The target was the flagellar biosynthesis protein FlgF from Hyphomicrobiales, or possibly one domain of it.

Target sequence: MVSTYTSYQMITRDLDLSLKRVESQPFVQRETEYYLENIENVKSIDEFVEDRRLFNYAMKAFGLEDMAYAKAFMVKLLKEGVEDSGSFANTLSDQRYKDFAETFDFARYGETATVFDRTRQGTVDKYLRQTLEQDAGETNEGVRLALYFERKAPELTSMYGILADTALAKVVRTSFGLPESFALLDIDKQVEILGKKLDIEDLADPEELSKFLTRFTSMWEIENPTTSSVSNLSILFGQPTEYGISTDVLLTMQQLKF

Starting minibinder sequence: SKEEFAERIFDLLEKLFGDEGEEYLAPMKRIVRKIVENSSDEAAAELLEEFIKFARKDQKGDAFALLIKLSSELDIDEEFEEDIEELDELLEE

Backbone model:
């Protein structure tokens, strides 16, 4: 089995090549071609939401594909836009909704909302990156977390911003061998402790970020060894235990808290 | 128990939506019950903690987003899917 570190390195050693491989997948290629050929012709929110191929593509680009079936929710989001502080997008804790409405800003631009680079190639770039991250996570969640952190790193300006994002906080805790109970500490104490271990400005330097994520992927492997599936396999030969909401749903719930 | 957690969530939904959101309550309660029935006690407790936060801060939109998002992770039955669809359609006002 390929380790978390090695898997991450294989992807990021040549990220452009990795993204080109994603783009060349038959399904991805077809949906990307459809998106670029048709997105500029979308003149209204209703046209956007009703073209399920275009809308699903855009929603996946922003990590919102699980909300694509919520048409009225997304129509309300797009209609109200982002300029009014009381708009629906501005009342939601998850920033991805606001980012989506800012990108497909029909409230401000009307019929011309979809003719910008951000709605065309900019969205394609996001879709391909999301697909790369999701594909990686299907075999190793640690690799997905590392790729996610690498993507978010240029936006990070404070430890508070990291701790407000459940996935980013998990990367930092894992990197320094901190237990999950660390998250129960007062947020100011978490920041104080982590500030002694990590300089946020180092994450803006590609070389320092790479060193940090090497640390993360190594620590992730220690805590989540790839051979653990052998133990789970022996459980499959016995009676399965049926539990309620899956671990993925619990992780999703935790992300929505922030 | 998770049955007690569900009843606590129902009370919180009534606090959140009882003034101007009465039409959302029935589908939301059916959705919550199905989620809790298909969850561990620990997951149900986490769900309760989220709704406590939503109620304290009057975060109606976050409550919608959570329930709708959880349906993508849960393949419970057709009735659950119909309740989610009903909930979303109520936002067309």

Every structure and binding change described here was predicted by a computational model, not observed.

The first mutant changed the binder's lysine 69 to methionine. This fourth-helix lysine formed a salt bridge with target Asp66, although it also lay near the like-charged target Arg96. The mutation made for a far worse predicted binder, and the starting design remained the reference. The mutant could not be placed on the target with confidence. Methionine has roughly lysine's reach but no charge, so the charge probably mattered.

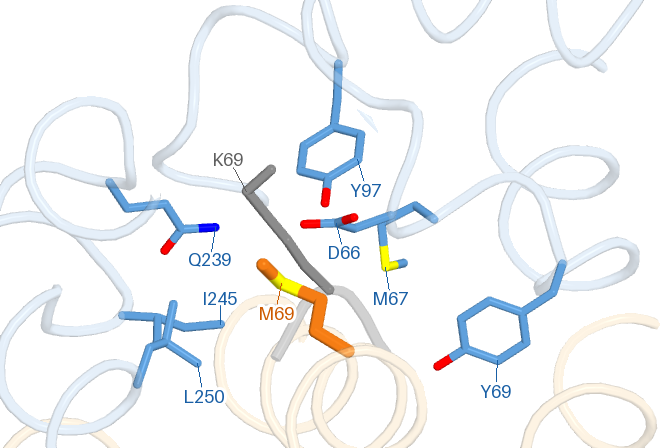
Lysine 69 to methionine near target Asp66 and Met67, with the old side chain gray, the new one orange and target residues blue. Here and below, any dashes link polar atoms that lie close in one sampled model; the text follows the consensus of the predictions, so the two can differ.

On the same binder helix, glutamate 73 to glutamine altered a residue whose negative charge sat close to that of target Asp66. The computed verdict was much improved binding, and this mutant became the reference. The binder repositioned, the backbone of its Gln73 hydrogen-bonded to target Lys257, and its Ala43 and Glu50 reached target Met253 and Val249. Replacing an acid with a similarly sized amide probably relieved repulsion while keeping the side chain polar.

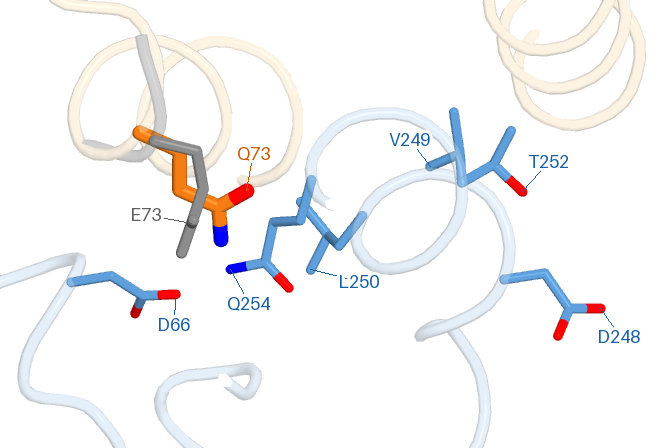
Glutamate 73 to glutamine, with target Asp66, Thr252 and Gln254.

Glutamate 92 to leucine changed a loop residue at the binder's tail that only grazed target Ala72. Versus the reference, the mutant was predicted to bind about equally well, and it was not kept. Leucine rested against target Ala72 and Val75, but the pose moved and binder Lys69 lost its contacts with target Asp66 and Asp94. The gains and losses may have cancelled.

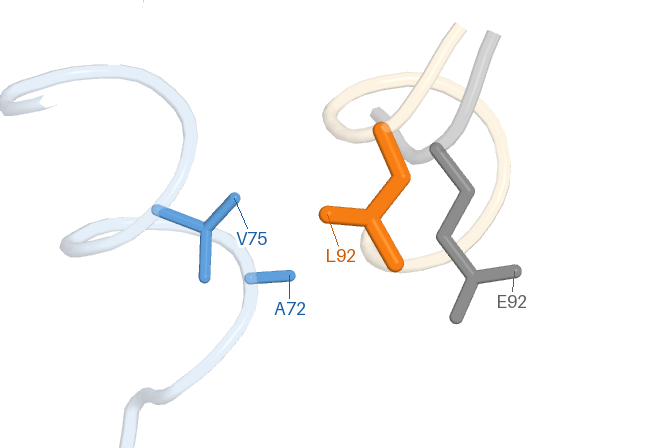
Glutamate 92 to leucine, with target Ala72 and Val75.

Next came the binder's lysine 69 to arginine. In the reference, the lysine lay against target Asp66, Met67 and Leu250 and made its salt bridge with Asp94. Predicted affinity went up, making this the new reference. Arginine kept the same packing but paired with target Asp66, while binder Glu50 gained a hydrogen bond to target Ser246. Unlike methionine, arginine preserved the positive charge, and its longer, forked end may have met Asp66 more easily.

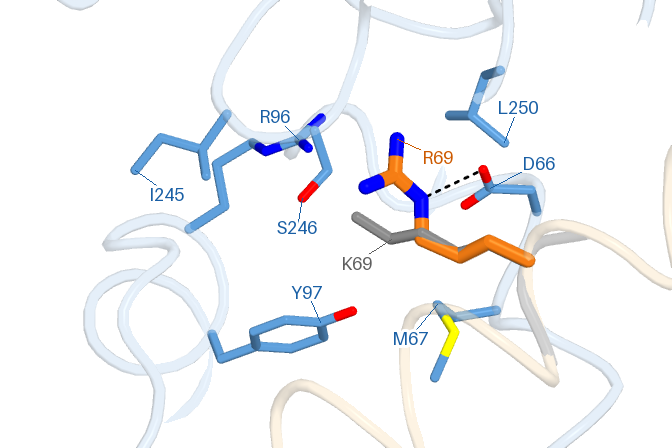
Lysine 69 to arginine, with target Asp66, Met67, Arg96 and Leu250.

Glutamine 73 to lysine replaced a binder residue that now hydrogen-bonded to target Gln254. As I read the prediction, this was a non-event for binding, and glutamine stayed. In a shifted pose, lysine touched target Asp66, Thr252 and Leu256 without forming a salt bridge. Avoiding a negative charge here seemed to matter more than supplying a positive one.

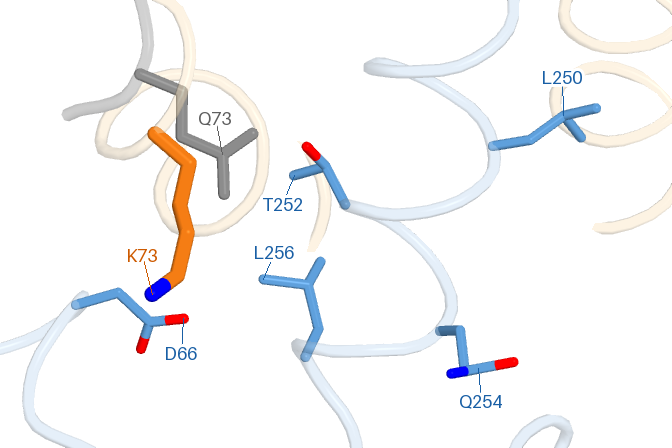
Glutamine 73 to lysine, with target Asp66, Thr252, Gln254 and Leu256.

In the binder's fifth helix, aspartate 88 to methionine replaced a residue that packed against target Ala70 and Ala72 and hydrogen-bonded to the backbone of Lys71, Ala72 and Phe73. Against FlgF, this made for a much poorer binder in the model, so the reference stood. Methionine merely brushed target Ala72, and the binder moved. Those backbone groups begin a target helix, where exposed amide hydrogens suit a carboxylate. Aspartate had probably capped that helix, which methionine could not do.

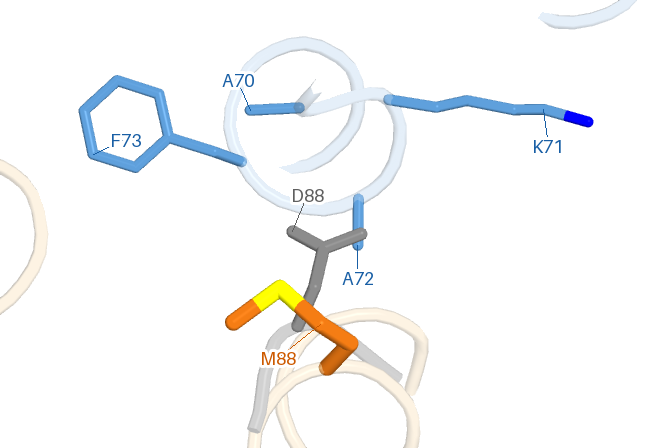
Aspartate 88 to methionine, with target Ala70, Lys71, Ala72 and Phe73.

Aspartate 62 to valine altered a residue in the binder's fourth helix that sat against target Leu92 and Ser93 and hydrogen-bonded to the serine, including its backbone. Modelled binding worsened sharply, and the mutation was dropped. No reliable bound arrangement emerged. Valine's side chain cannot form hydrogen bonds, so the likely cost was an anchor on this target loop.

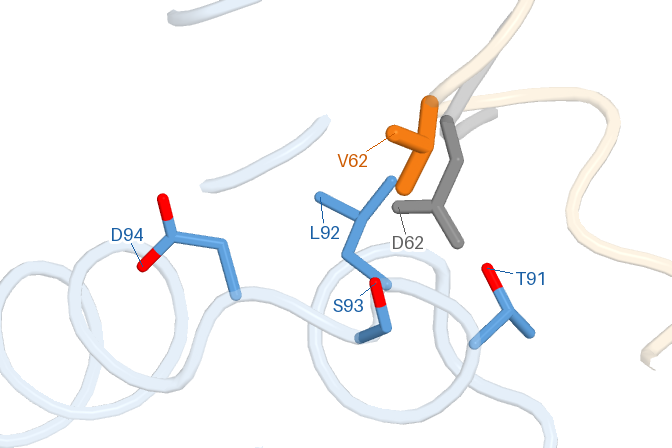
Aspartate 62 to valine, laid onto the earlier design's pose, with target Thr91, Leu92, Ser93 and Asp94.

Another mutant changed the binder's glutamate 92 to methionine, where the glutamate rested on target Ala72. It was predicted to bind far worse than the reference and was set aside. Methionine touched target Ala72 and Val75, just as leucine had without penalty, so the contacts did not explain the drop.

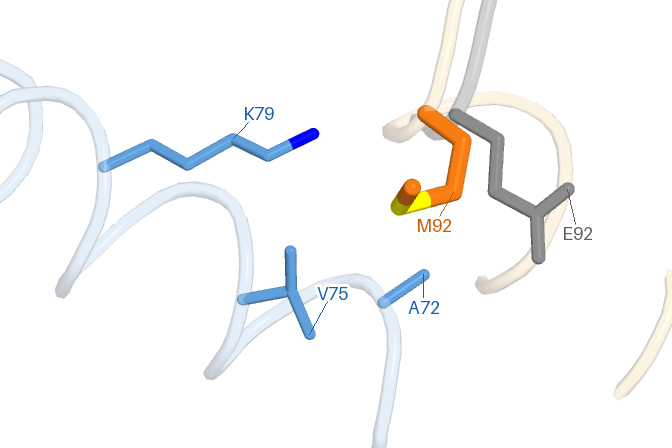
Glutamate 92 to methionine, with target Ala72, Val75 and Lys79.

Glutamine 73 to isoleucine put a branched hydrocarbon in place of the binder residue that hydrogen-bonded to target Gln254. Expected affinity went down, and glutamine was retained. Isoleucine found no lasting partner, and in the altered pose binder Ile35, Glu42 and Glu46 lost target Met253, Leu256 and Thr252, respectively. Together with the glutamate and lysine results, this suggested a preference for a flexible, polar side chain that was not acidic.

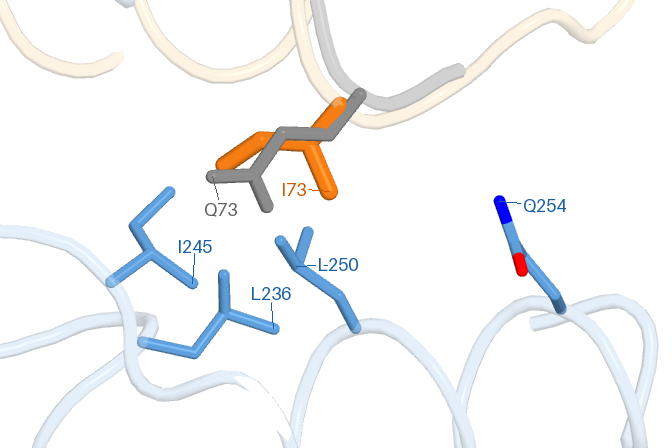
Glutamine 73 to isoleucine, with target Leu236, Ile245, Leu250 and Gln254.

Isoleucine 68 to leucine changed a residue in the binder's fourth helix that nestled against target Met67, Tyr69, Ala70 and Phe73, with a backbone hydrogen bond to Tyr69. I read the prediction as a gain for binding, and the mutant became the reference. Leucine gave up Ala70 but kept the rest. Binder Ala65 and Leu91 gained target Tyr97 and Lys76, while some packing elsewhere was lost. Leucine branches farther from the backbone and suits helices better, which may have helped the binder settle against this hydrophobic patch.

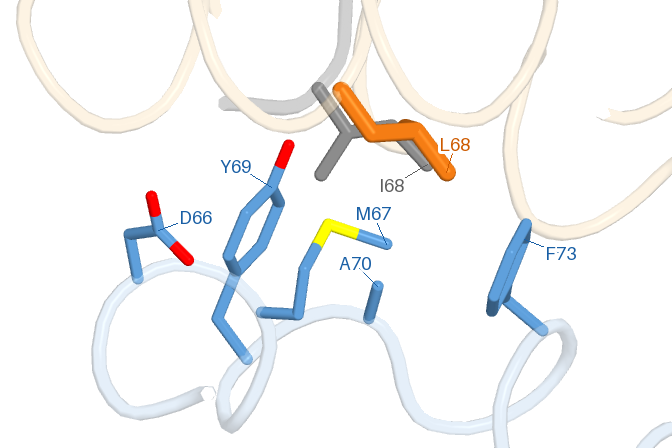
Isoleucine 68 to leucine, with target Met67, Tyr69, Ala70 and Phe73.

Isoleucine 84 to valine shortened a side chain in the binder's fifth helix that leaned on target Tyr69. This made for an essentially unchanged binder in the prediction, and isoleucine stayed. Valine still reached the tyrosine, so the extra carbon apparently contributed little.

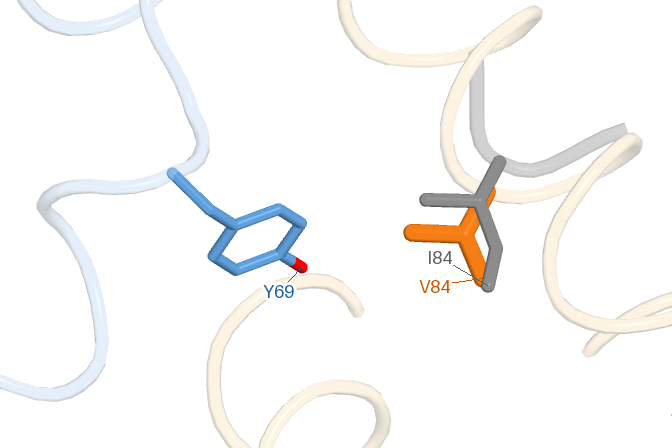
Isoleucine 84 to valine, with target Tyr69.

In the binder's third helix, alanine 43 to glutamate enlarged a residue that packed against target Thr252 and Met253. The computed verdict was worsened binding, and the reference held. The pose changed, glutamate lay against target Leu236 instead, and binder Arg69 and Leu70 lost target Met67 and Leu250. A larger, charged side chain probably did not fit where alanine had allowed a close approach.

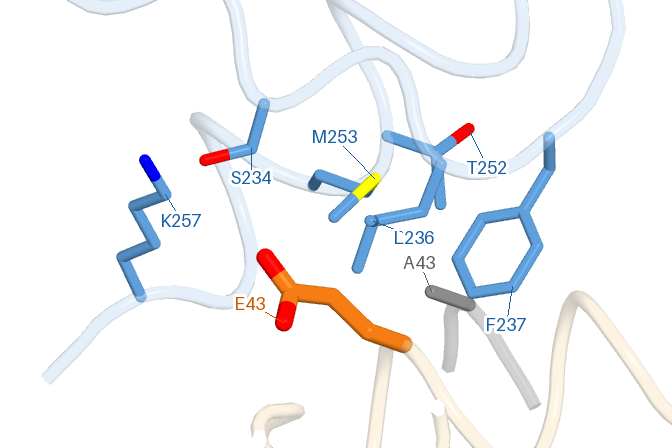
Alanine 43 to glutamate, with target Leu236, Phe237, Thr252 and Met253.

Glutamate 81 to glutamine neutralized a residue in the binder's fifth helix with no consistent target contact. Versus the reference, it was modelled to bind about as well, and it was not carried forward. Glutamine found no partner either. The same substitution had mattered at binder position 73, presumably because that glutamate had faced a target acid.

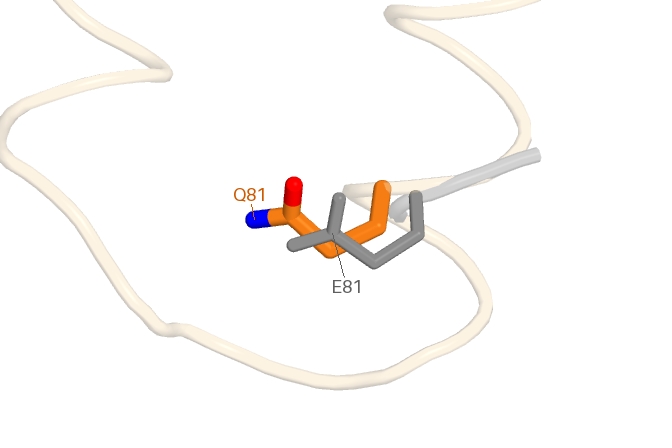
Glutamate 81 to glutamine, with no target residue close enough to be drawn.

The binder's glutamate 92 to leucine was then tried in the current reference, where the glutamate again only skimmed target Ala72. Predicted affinity stayed about the same, and glutamate remained. Leucine reached target Ala72, Val75 and Lys76, but binder Leu91 lost Ala72 and binder Ala65 lost target Tyr97. Packing seemed to have been redistributed without net benefit.

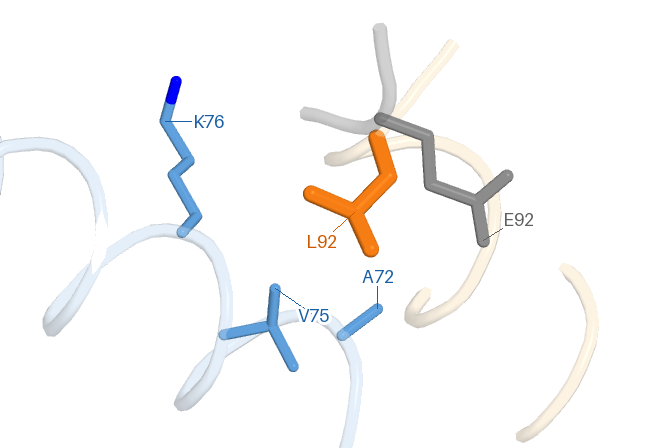
Glutamate 92 to leucine, with target Ala72, Val75 and Lys76.

Aspartate 88 to tyrosine placed an aromatic ring where the binder's aspartate had hydrogen-bonded to the backbone of target Lys71, Ala72 and Phe73. The way I read the model, this was a large loss for binding, and it was discarded. Tyrosine touched only target Ala70, and the displaced binder's Leu68 lost target Met67 and Tyr69. As with methionine, added bulk apparently could not replace a compact carboxylate at the start of the target helix.

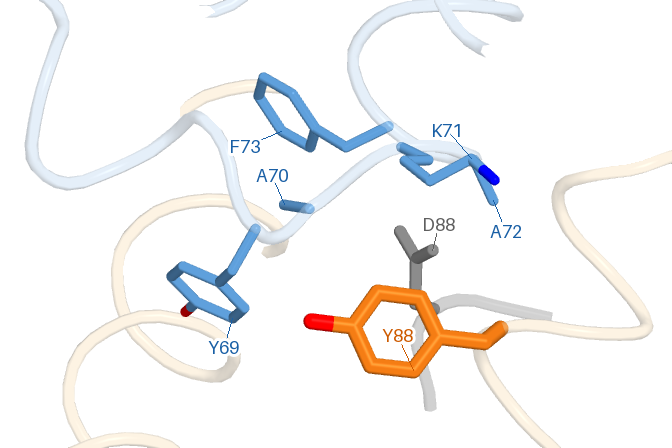
Aspartate 88 to tyrosine, with target Tyr69, Ala70, Lys71, Ala72 and Phe73.

The best design overall combined glutamate 73 to glutamine, lysine 69 to arginine and isoleucine 68 to leucine. It was predicted to bind far better than the starting design, with a confidently modelled interface.

Final sequence: SKEEFAERIFDLLEKLFGDEGEEYLAPMKRIVRKIVENSSDEAAAELLEEFIKFARKDQKGDAFALLLRLSSQLDIDEEFEEDIEELDELLEE

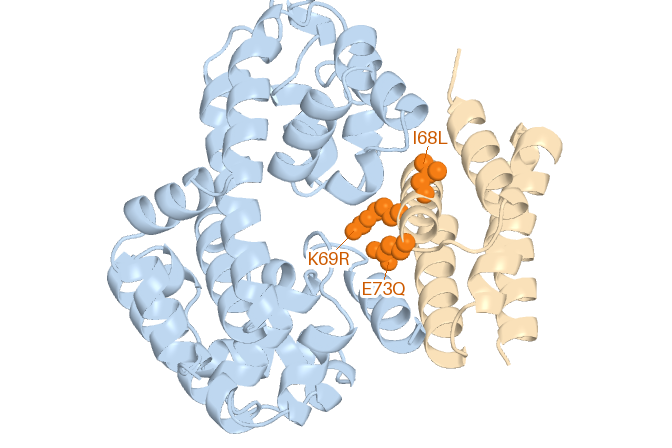
The whole final complex, with the target pale blue, the binder pale orange and the side chains that differ from the start as orange spheres.

The predictions favored a binder anchored by polar contacts around a hydrophobic center. Binder Asp62 held the target loop at Ser93, and binder Asp88 held the target backbone from Lys71 to Phe73. Between them, binder position 68 did best with leucine against target Met67, Tyr69 and Phe73, and position 69 needed a positive charge, preferably arginine, near target Asp66. Binder position 73 favored a polar, non-acidic residue such as glutamine or lysine, while the small Ala43 suited the surface at target Thr252 and Met253.

The models argued against replacing either anchoring aspartate with a hydrophobic or aromatic residue, removing the charge at binder position 69, placing glutamate at 43 or 73, and using isoleucine at 73. The mutations tried at binder positions 81, 84 and 92 offered no predicted gain, and methionine at 92 carried a large, unexplained penalty.